A proline set between a glycine and a cysteine is the landmark of this site on an archaeal TIGR04076 family protein. Its loop carries a lysine on either side, and the rest of the site mixes acidic and hydrophobic side chains. The binder is a helical minibinder of 73 residues. All complexes here are models, and all outcomes are predictions drawn from them, not measurements.

Target sequence: MYKTIFTVVDVQEPRSLDGEPTHVKGPCKMYLPGDRMTIVGNPGRLVLEETDSVCLAAFSAILPLASAMEREVTEPWDYIDKIKYFSCPDSERPVVFRVERVKVEQGEYPTPYGSK

Starting binder: MTVEELIESLENPNVRKAFRTLLLPLKYDKADGEKPSELELRRLIRRAFRDDPKAYEERGEEFFQAFKDEFIN

Predicted complex (target, then binder):
């Protein structure tokens, strides 16, 4: 099984797009460099003790990638194991994550009792 | 010492980067007349020191008082 680690590497100041003034009042307040979001298993879940902060928009955006990271790469056109960076959905002040796919032992991350 | 001078005095570059990042939204909020709570500020400072727990033990309160003076008082 795999865990996928999203580590903040950049928190950008707001920028104007298409010559329009930015509507945000500053950089992201949810993340600092080195903050992690750790997702493990199938079904995927957030590993709280290995997670520092969670913006719901960023978390929702990374879930499809984290799910795809569980598959074995068998085809030459499948580049899922080569994806190293991912940005949150905020185009005016993005937060950029480094993505690490780490093989872990079965049972290293037990599921919560009674959880799906 | 100013908050900027305190940040640049840190030996660990990861902690310096975290504080430089932390400083920006605090400055934007101050320009808008907004202040963090003391609890929020303490949490942010502890998080910024994450990669150097020894530095947090030695200097965390110094940083809190300087940031409080700049952004709350």
């Amino acid at each position: 099984m795999y865990k996928t680690i999203f580590t903040v590497v950049d928190v950008q100041e707001p920028r104007s797009l298409d010559g329009e003034p930015t509507h945000v009042k500053g950089p992201c307040k949810m993340y600092l460099p080195g903050d992690r979001m750790t997702i493990v298993g199938n079904p995927g879940r957030l590993v709280l003790e290995e997670t520092d902060s969670v913006c719901l928009a960023a978390f929702s955006a990374i879930l499809p990638l984290a799910s795809a990271m569980e598959r074995e790469v068998t085809e030459p056109w499948d580049y899922i194991d080569k994806i190293k960076y991912f940005s949150c959905p905020d185009s005016e002040r993005p937060v950029v994550f480094r993505v690490e796919r780490v093989k872990v032992e079965q049972g290293e991350y037990p599921t919560p009792y009674g959880s799906k | 010492m100013t908050v900027e001078e305190l940040i640049e005095s840190l030996e660990n570059p990861n902690v310096r980067k975290a504080f430089r990042t932390l400083l920006l939204p605090l400055k934007y909020d101050k320009a808008d007349g907004e202040k963090p709570s003391e609890l929020e500020l303490r949490r942010l400072i502890r998080r910024a020191f994450r990669d150097d727990p020894k530095a947090y033990e030695e200097r965390g309160e110094e940083f809190f008082q300087a940031f409080k003076d700049e952004f709350i008082n």

At the start, binder helix 2 makes most of the contacts, with Thr21 against target Val11, Leu32 and Pro33, and Tyr28 against the landmark, target Pro27. Binder Arg47, on helix 3, and Arg50, in the following loop, both pair with target Asp35. Every mutation below is in the binder.

## Mutant 1: Pro25Arg

Pro25Arg, in helix 2, ranks far better than the starting design. The proline rests against target Pro27 and Lys29, whereas the arginine leaves Pro27, stays against Lys29 and hydrogen-bonds to its backbone. Binder Tyr28 also reaches target Pro14, although Arg50 loses a salt bridge to target Asp52. The new hydrogen bond probably helps, as may removing a proline from within a helix. Arg25 is carried forward.

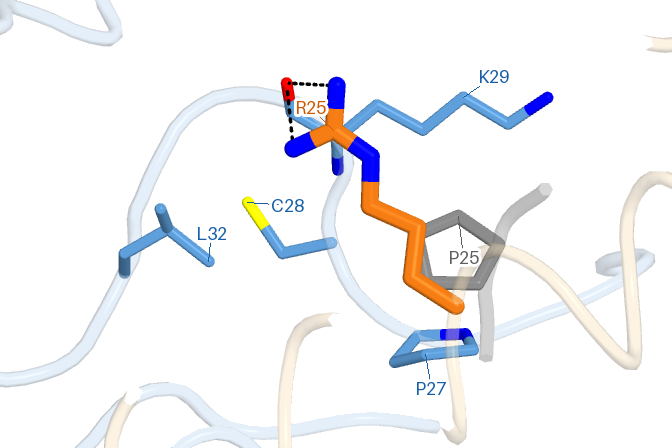
Pro25Arg, with the old side chain in gray, the new one in orange, and target Pro27, Cys28, Lys29 and Leu32 in blue. Dashes in these pictures mark polar contacts in a single prediction; some don't hold up in repeat predictions, and the text doesn't count them.

## Mutant 2: Arg50Gln

Arg50Gln leaves computed binding about level with the best design so far. The loop arginine's salt bridge to target Asp35 and hydrogen bond to the Gly34 backbone give way to a glutamine hydrogen bond with Asp35. Elsewhere, binder Glu34 pairs with target Lys29. A neutral polar link to Asp35 seems adequate in this setting, but with nothing gained, Arg50 stays.

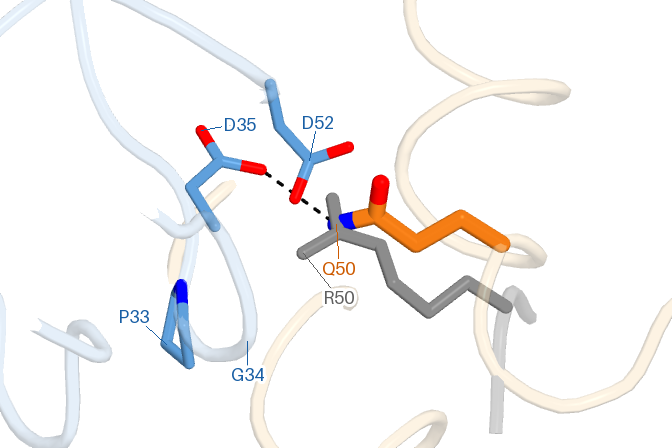
Arg50Gln beside target Pro33, Gly34, Asp35 and Asp52.

## Mutant 3: Leu24Ile and Asp32Tyr

Together, Leu24Ile and Asp32Tyr on helix 2 are expected to enhance affinity. Ile24 keeps the leucine's contact with target Glu13 but not with Pro27. Tyr32 gives up the aspartate's salt bridge to target Lys25 yet still lies against it, and an aromatic ring suits a lysine's long hydrocarbon stem. Salt bridges also form from binder Glu34 to target Lys29 and from binder Arg50 to target Asp52. Neither mutation can be credited alone, and both are kept.

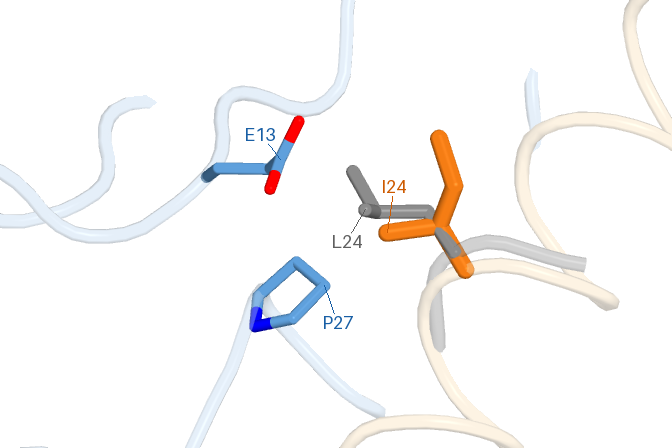
Leu24Ile with target Glu13 and Pro27.

## Mutant 4: Lys17His

With Lys17His, in helix 2, the ranking is essentially unchanged. Histidine preserves the contact with target Pro33 but drops the lysine's hydrogen bond to the backbone of target Val9, which suggests that this bond is dispensable. Lys17 remains.

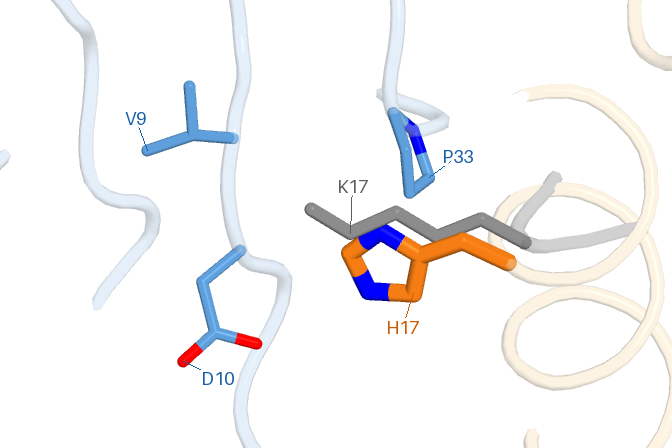
Lys17His near target Val9, Asp10 and Pro33.

## Mutant 5: Arg25His

Computed binding falls sharply with Arg25His. The histidine touches target Pro27, Cys28 and Lys29, but its hydrogen bond goes to the backbone of Cys28 instead of Lys29, and binder Tyr28 loses target Pro14. Proline at this position also lacks the Lys29 bond and the Pro14 contact, so arginine's reach, and perhaps its charge, seems to matter beyond simply replacing proline. Arg25 is retained.

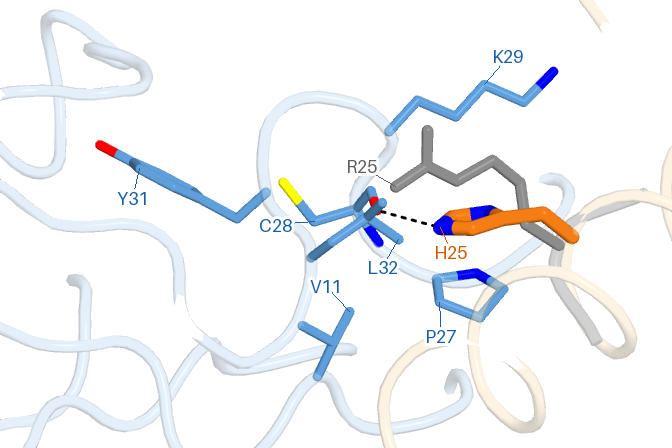
Arg25His among target Val11, Pro27, Cys28, Lys29, Tyr31 and Leu32.

## Mutant 6: Lys17Trp

Lys17Trp ranks worse than the best design so far. Tryptophan lies against target Val9 and Pro33 without the lysine's backbone hydrogen bond, and binder Arg47 slips off target Leu32. Since histidine loses the same bond at no evident cost, the bulky ring is the likelier problem. The mutation is dropped.

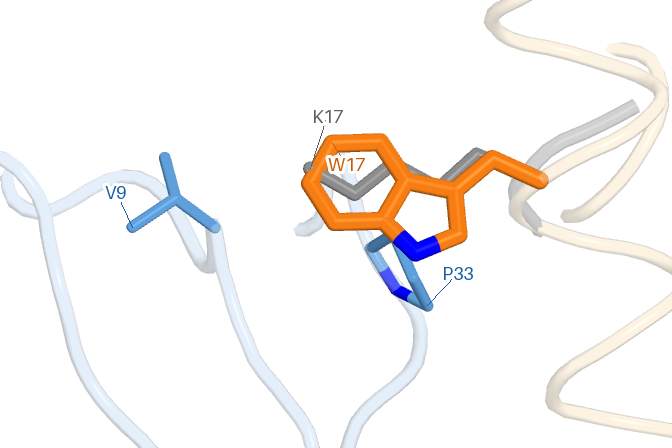
Lys17Trp with target Val9 and Pro33.

## Mutant 7: Pro53Glu

Computed binding goes up with Pro53Glu, in helix 4. Neither residue makes a lasting contact with the target, so the effect is presumably indirect, perhaps through a change in how the helices settle. In the model, binder Arg47 gains a hydrogen bond to target Ser53, and Tyr28 gains contact with target Lys25. Glu53 joins the best design so far.

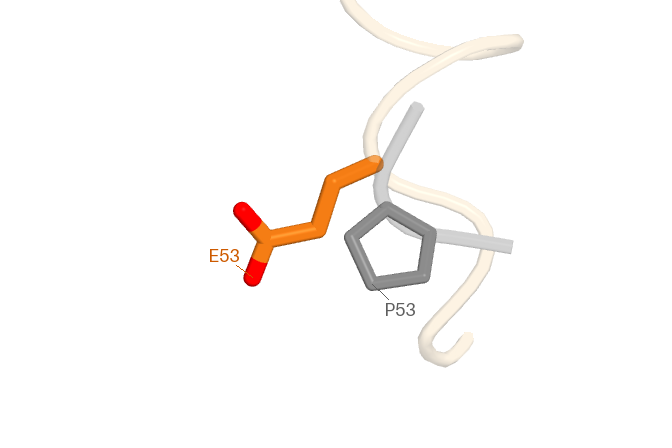
Pro53Glu, with no target residue near enough to be drawn.

## Mutant 8: Lys17Ser and Arg47Val

The pair Lys17Ser and Arg47Val is expected to reduce affinity. Ser17 loses the bond to target Val9 and only grazes Pro33. On helix 3, Arg47 engages target Asp35 by charge, Ser53 and the Met30 backbone by hydrogen bonds, and Leu32 by packing, while the short, nonpolar valine merely brushes Leu32 and Asp35. Losing that network is a plausible cause, though the two mutations cannot be separated. Neither is kept.

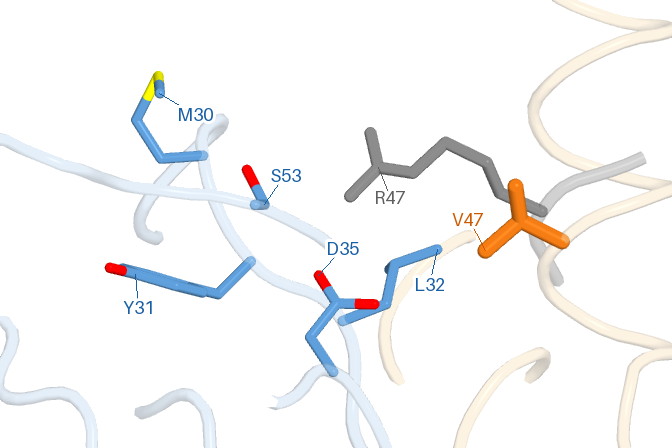
Arg47Val facing target Met30, Tyr31, Leu32, Asp35 and Ser53.

## Mutant 9: Asn14Lys

Asn14Lys, in helix 2, ranks worse. Neither side chain holds a contact with the target. Binder Tyr28 loses target Lys25 and Arg50 gains packing against target Asp35, but these small shifts do not clearly explain the result. Asn14 stays.

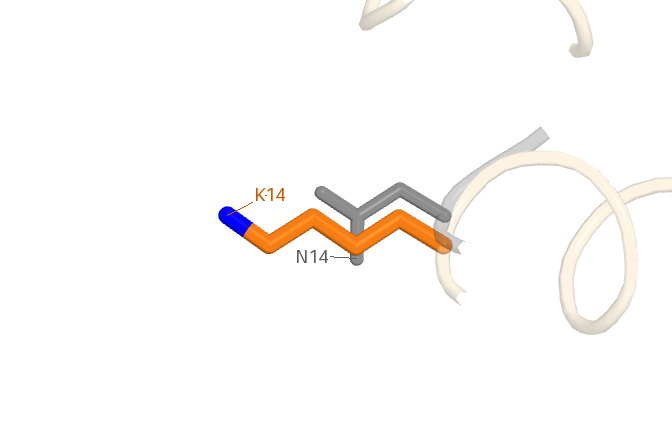
Asn14Lys, with no target residue within drawing range.

## Mutant 10: Tyr32Val and Arg47Leu

Combining Tyr32Val with Arg47Leu sends computed binding steeply down. Val32 no longer reaches target Lys25, and Leu47, unable to make any of the arginine's polar bonds, only skims target Leu32 and Asp52. A new hydrogen bond from binder Arg43 to target Ser53 apparently cannot offset losses on two helices at once. Both mutations are discarded.

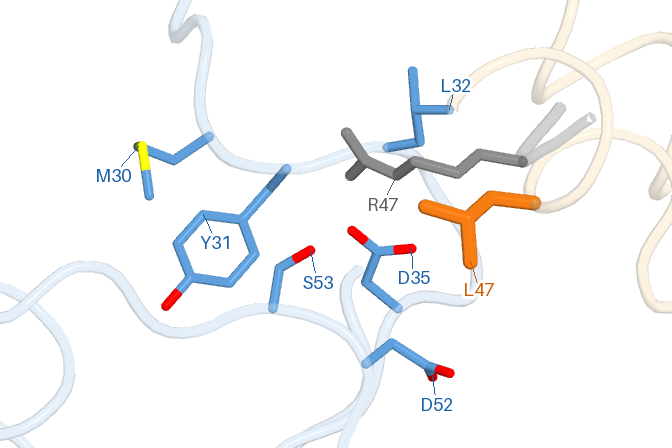
Arg47Leu with target Met30, Tyr31, Leu32, Asp35, Asp52 and Ser53.

## Mutant 11: Arg50Ser

Arg50Ser is expected to reduce affinity. The arginine bonds to the backbone of target Gly34 and pairs with both Asp35 and Asp52, whereas serine makes no stable contact. Glutamine, tolerated in an earlier design, still reaches Asp35, so serine is probably too short. Arg50 is kept.

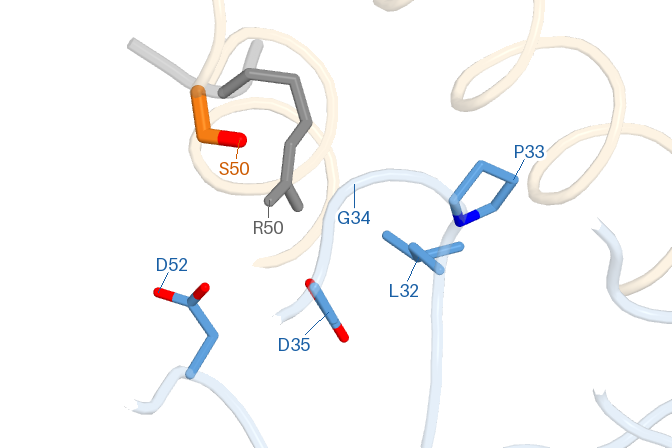
Arg50Ser beside target Leu32, Pro33, Gly34, Asp35 and Asp52.

## Mutant 12: Tyr28Asn and Leu44Trp

The mutant carrying Tyr28Asn and Leu44Trp ranks far worse. Tyr28 hydrogen-bonds to target Glu13 and nestles among Glu13, Pro14, Lys25, Gly26 and Pro27, of which asparagine retains only Gly26. On helix 3, Leu44 scarcely meets target Leu32, while tryptophan covers Met30 and Leu32, and binder Arg47 shifts from those residues toward target Asp52. From this mutant alone, either change could be responsible. Neither is adopted.

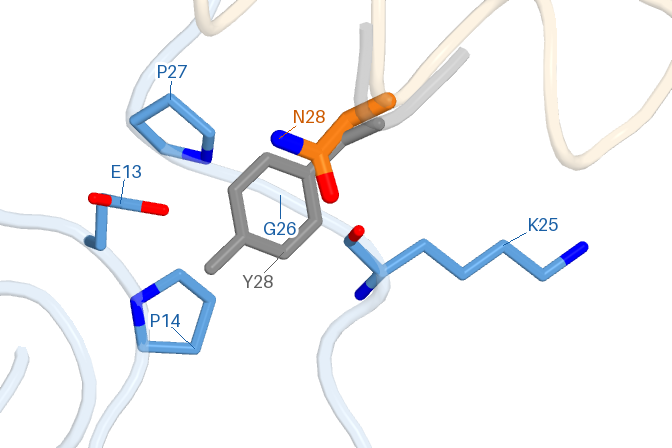
Tyr28Asn among target Glu13, Pro14, Lys25, Gly26 and Pro27.

## Mutant 13: Leu44Ile and Arg50Leu

Leu44Ile with Arg50Leu is expected to reduce affinity greatly. Ile44 loses even the faint touch on target Leu32, and Leu50 trades the arginine's salt bridges and backbone bond for a glancing contact with target Pro33. Hydrogen bonds also vanish from binder Arg25 to target Lys29 and from binder Arg47 to target Met30 and Ser53. This wider loosening may explain the size of the drop, and the pair is set aside.

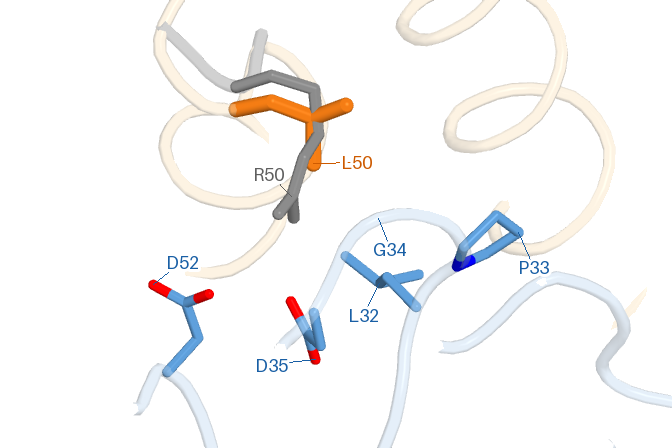
Arg50Leu near target Leu32, Pro33, Gly34, Asp35 and Asp52.

## Mutant 14: Tyr28Ala

With Tyr28Ala, computed binding goes far down. Alanine loses target Glu13 and Pro14 and hardly reaches Lys25, Gly26 and Pro27, although binder Glu34 picks up a salt bridge to target Lys25. As a single mutation, it points to the tyrosine as an anchor, with a ring to span the two loop segments and a hydroxyl suited to Glu13. Tyr28 stays.

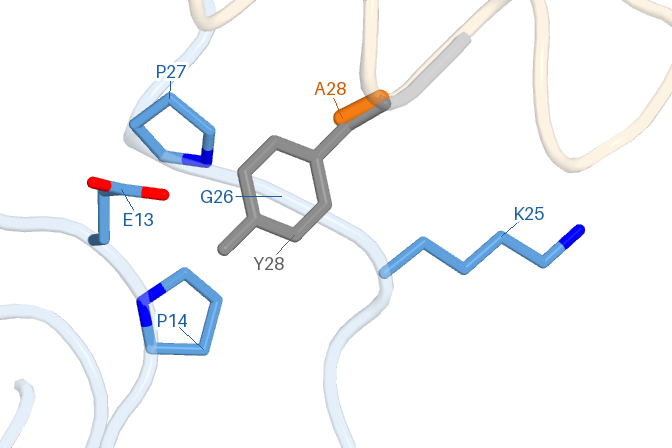
Tyr28Ala with target Glu13, Pro14, Lys25, Gly26 and Pro27.

## Mutant 15: Leu44Trp

On its own, Leu44Trp ranks about the same as the best design so far. Tryptophan again takes over target Met30 and Leu32 from binder Arg47, which turns toward target Asp52, so gains and losses may cancel. This implicates Tyr28Asn in the large drop of mutant 12. Leu44 is retained.

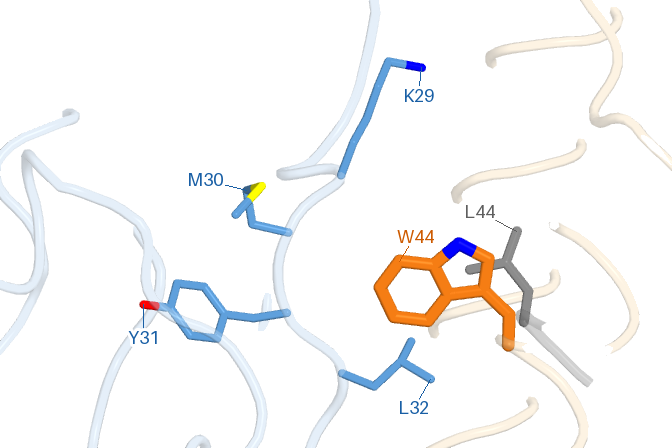
Leu44Trp beside target Lys29, Met30, Tyr31 and Leu32.

## Mutant 16: Tyr32Asp and Arg50His

Tyr32Asp and Arg50His together lower computed binding. Asp32 restores the original salt bridge to target Lys25. His50 touches target Gly34 and bonds to the Pro33 backbone but pairs with neither Asp35 nor Asp52, and binder Arg47 loses target Ser53. The missing tyrosine ring, the missing arginine charge or both could account for this, and neither mutation is carried forward.

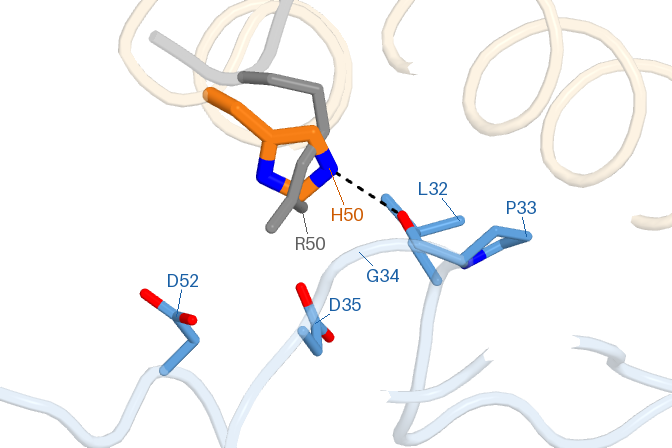
Arg50His facing target Leu32, Pro33, Gly34, Asp35 and Asp52.

## Mutant 17: Tyr32His

Tyr32His ranks worse. Histidine stays against target Lys25 and even adds a hydrogen bond to its backbone, while binder Tyr28 loses contact with that lysine. Packing by the larger ring seems to be worth more here than an extra polar bond, and Tyr32 remains.

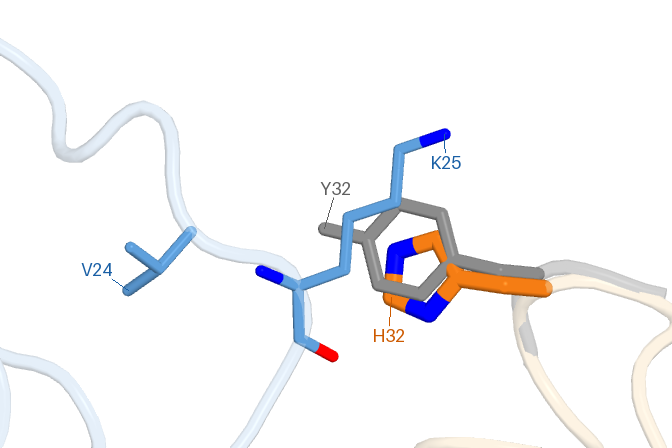
Tyr32His with target Val24 and Lys25.

## The final design and what the target wants

The best design overall is mutant 7, which carries Pro25Arg, Leu24Ile, Asp32Tyr and Pro53Glu. It ranks far better than the start, and its interface is predicted with confidence.

Final binder: MTVEELIESLENPNVRKAFRTLLIRLKYDKAYGEKPSELELRRLIRRAFRDDEKAYEERGEEFFQAFKDEFIN

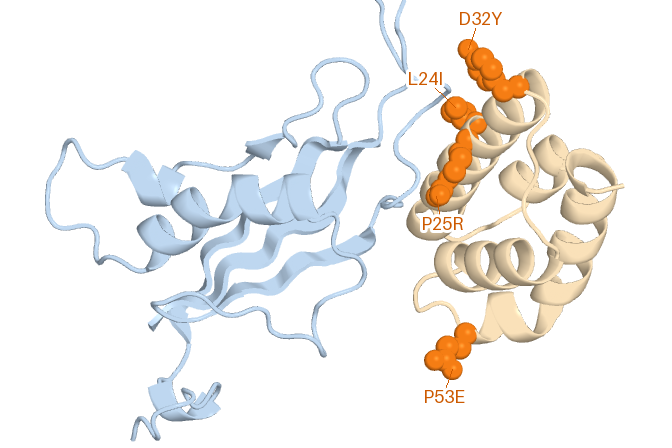
The whole final complex, with the target in pale blue, the binder in pale orange and the side chains that differ from the start as orange spheres.

On binder helix 2, the predictions favor a tyrosine at 28 lying between target Glu13 and Pro27, an arginine at 25 reaching the backbone of target Lys29, and a tyrosine at 32 against target Lys25. Opposite target Asp35 and Asp52, they favor long polar side chains, with arginine at binder positions 47 and 50. The evidence for 47 comes only from double mutants, and glutamine is tolerated at 50 in an earlier design. Away from the interface, glutamate is preferred to proline at binder position 53.

Histidine at binder position 17 and tryptophan at 44 make little predicted difference. The choices to avoid are proline or histidine at 25, smaller residues at 28 or 32, short or nonpolar ones at 47 and 50, tryptophan at 17 and lysine at 14.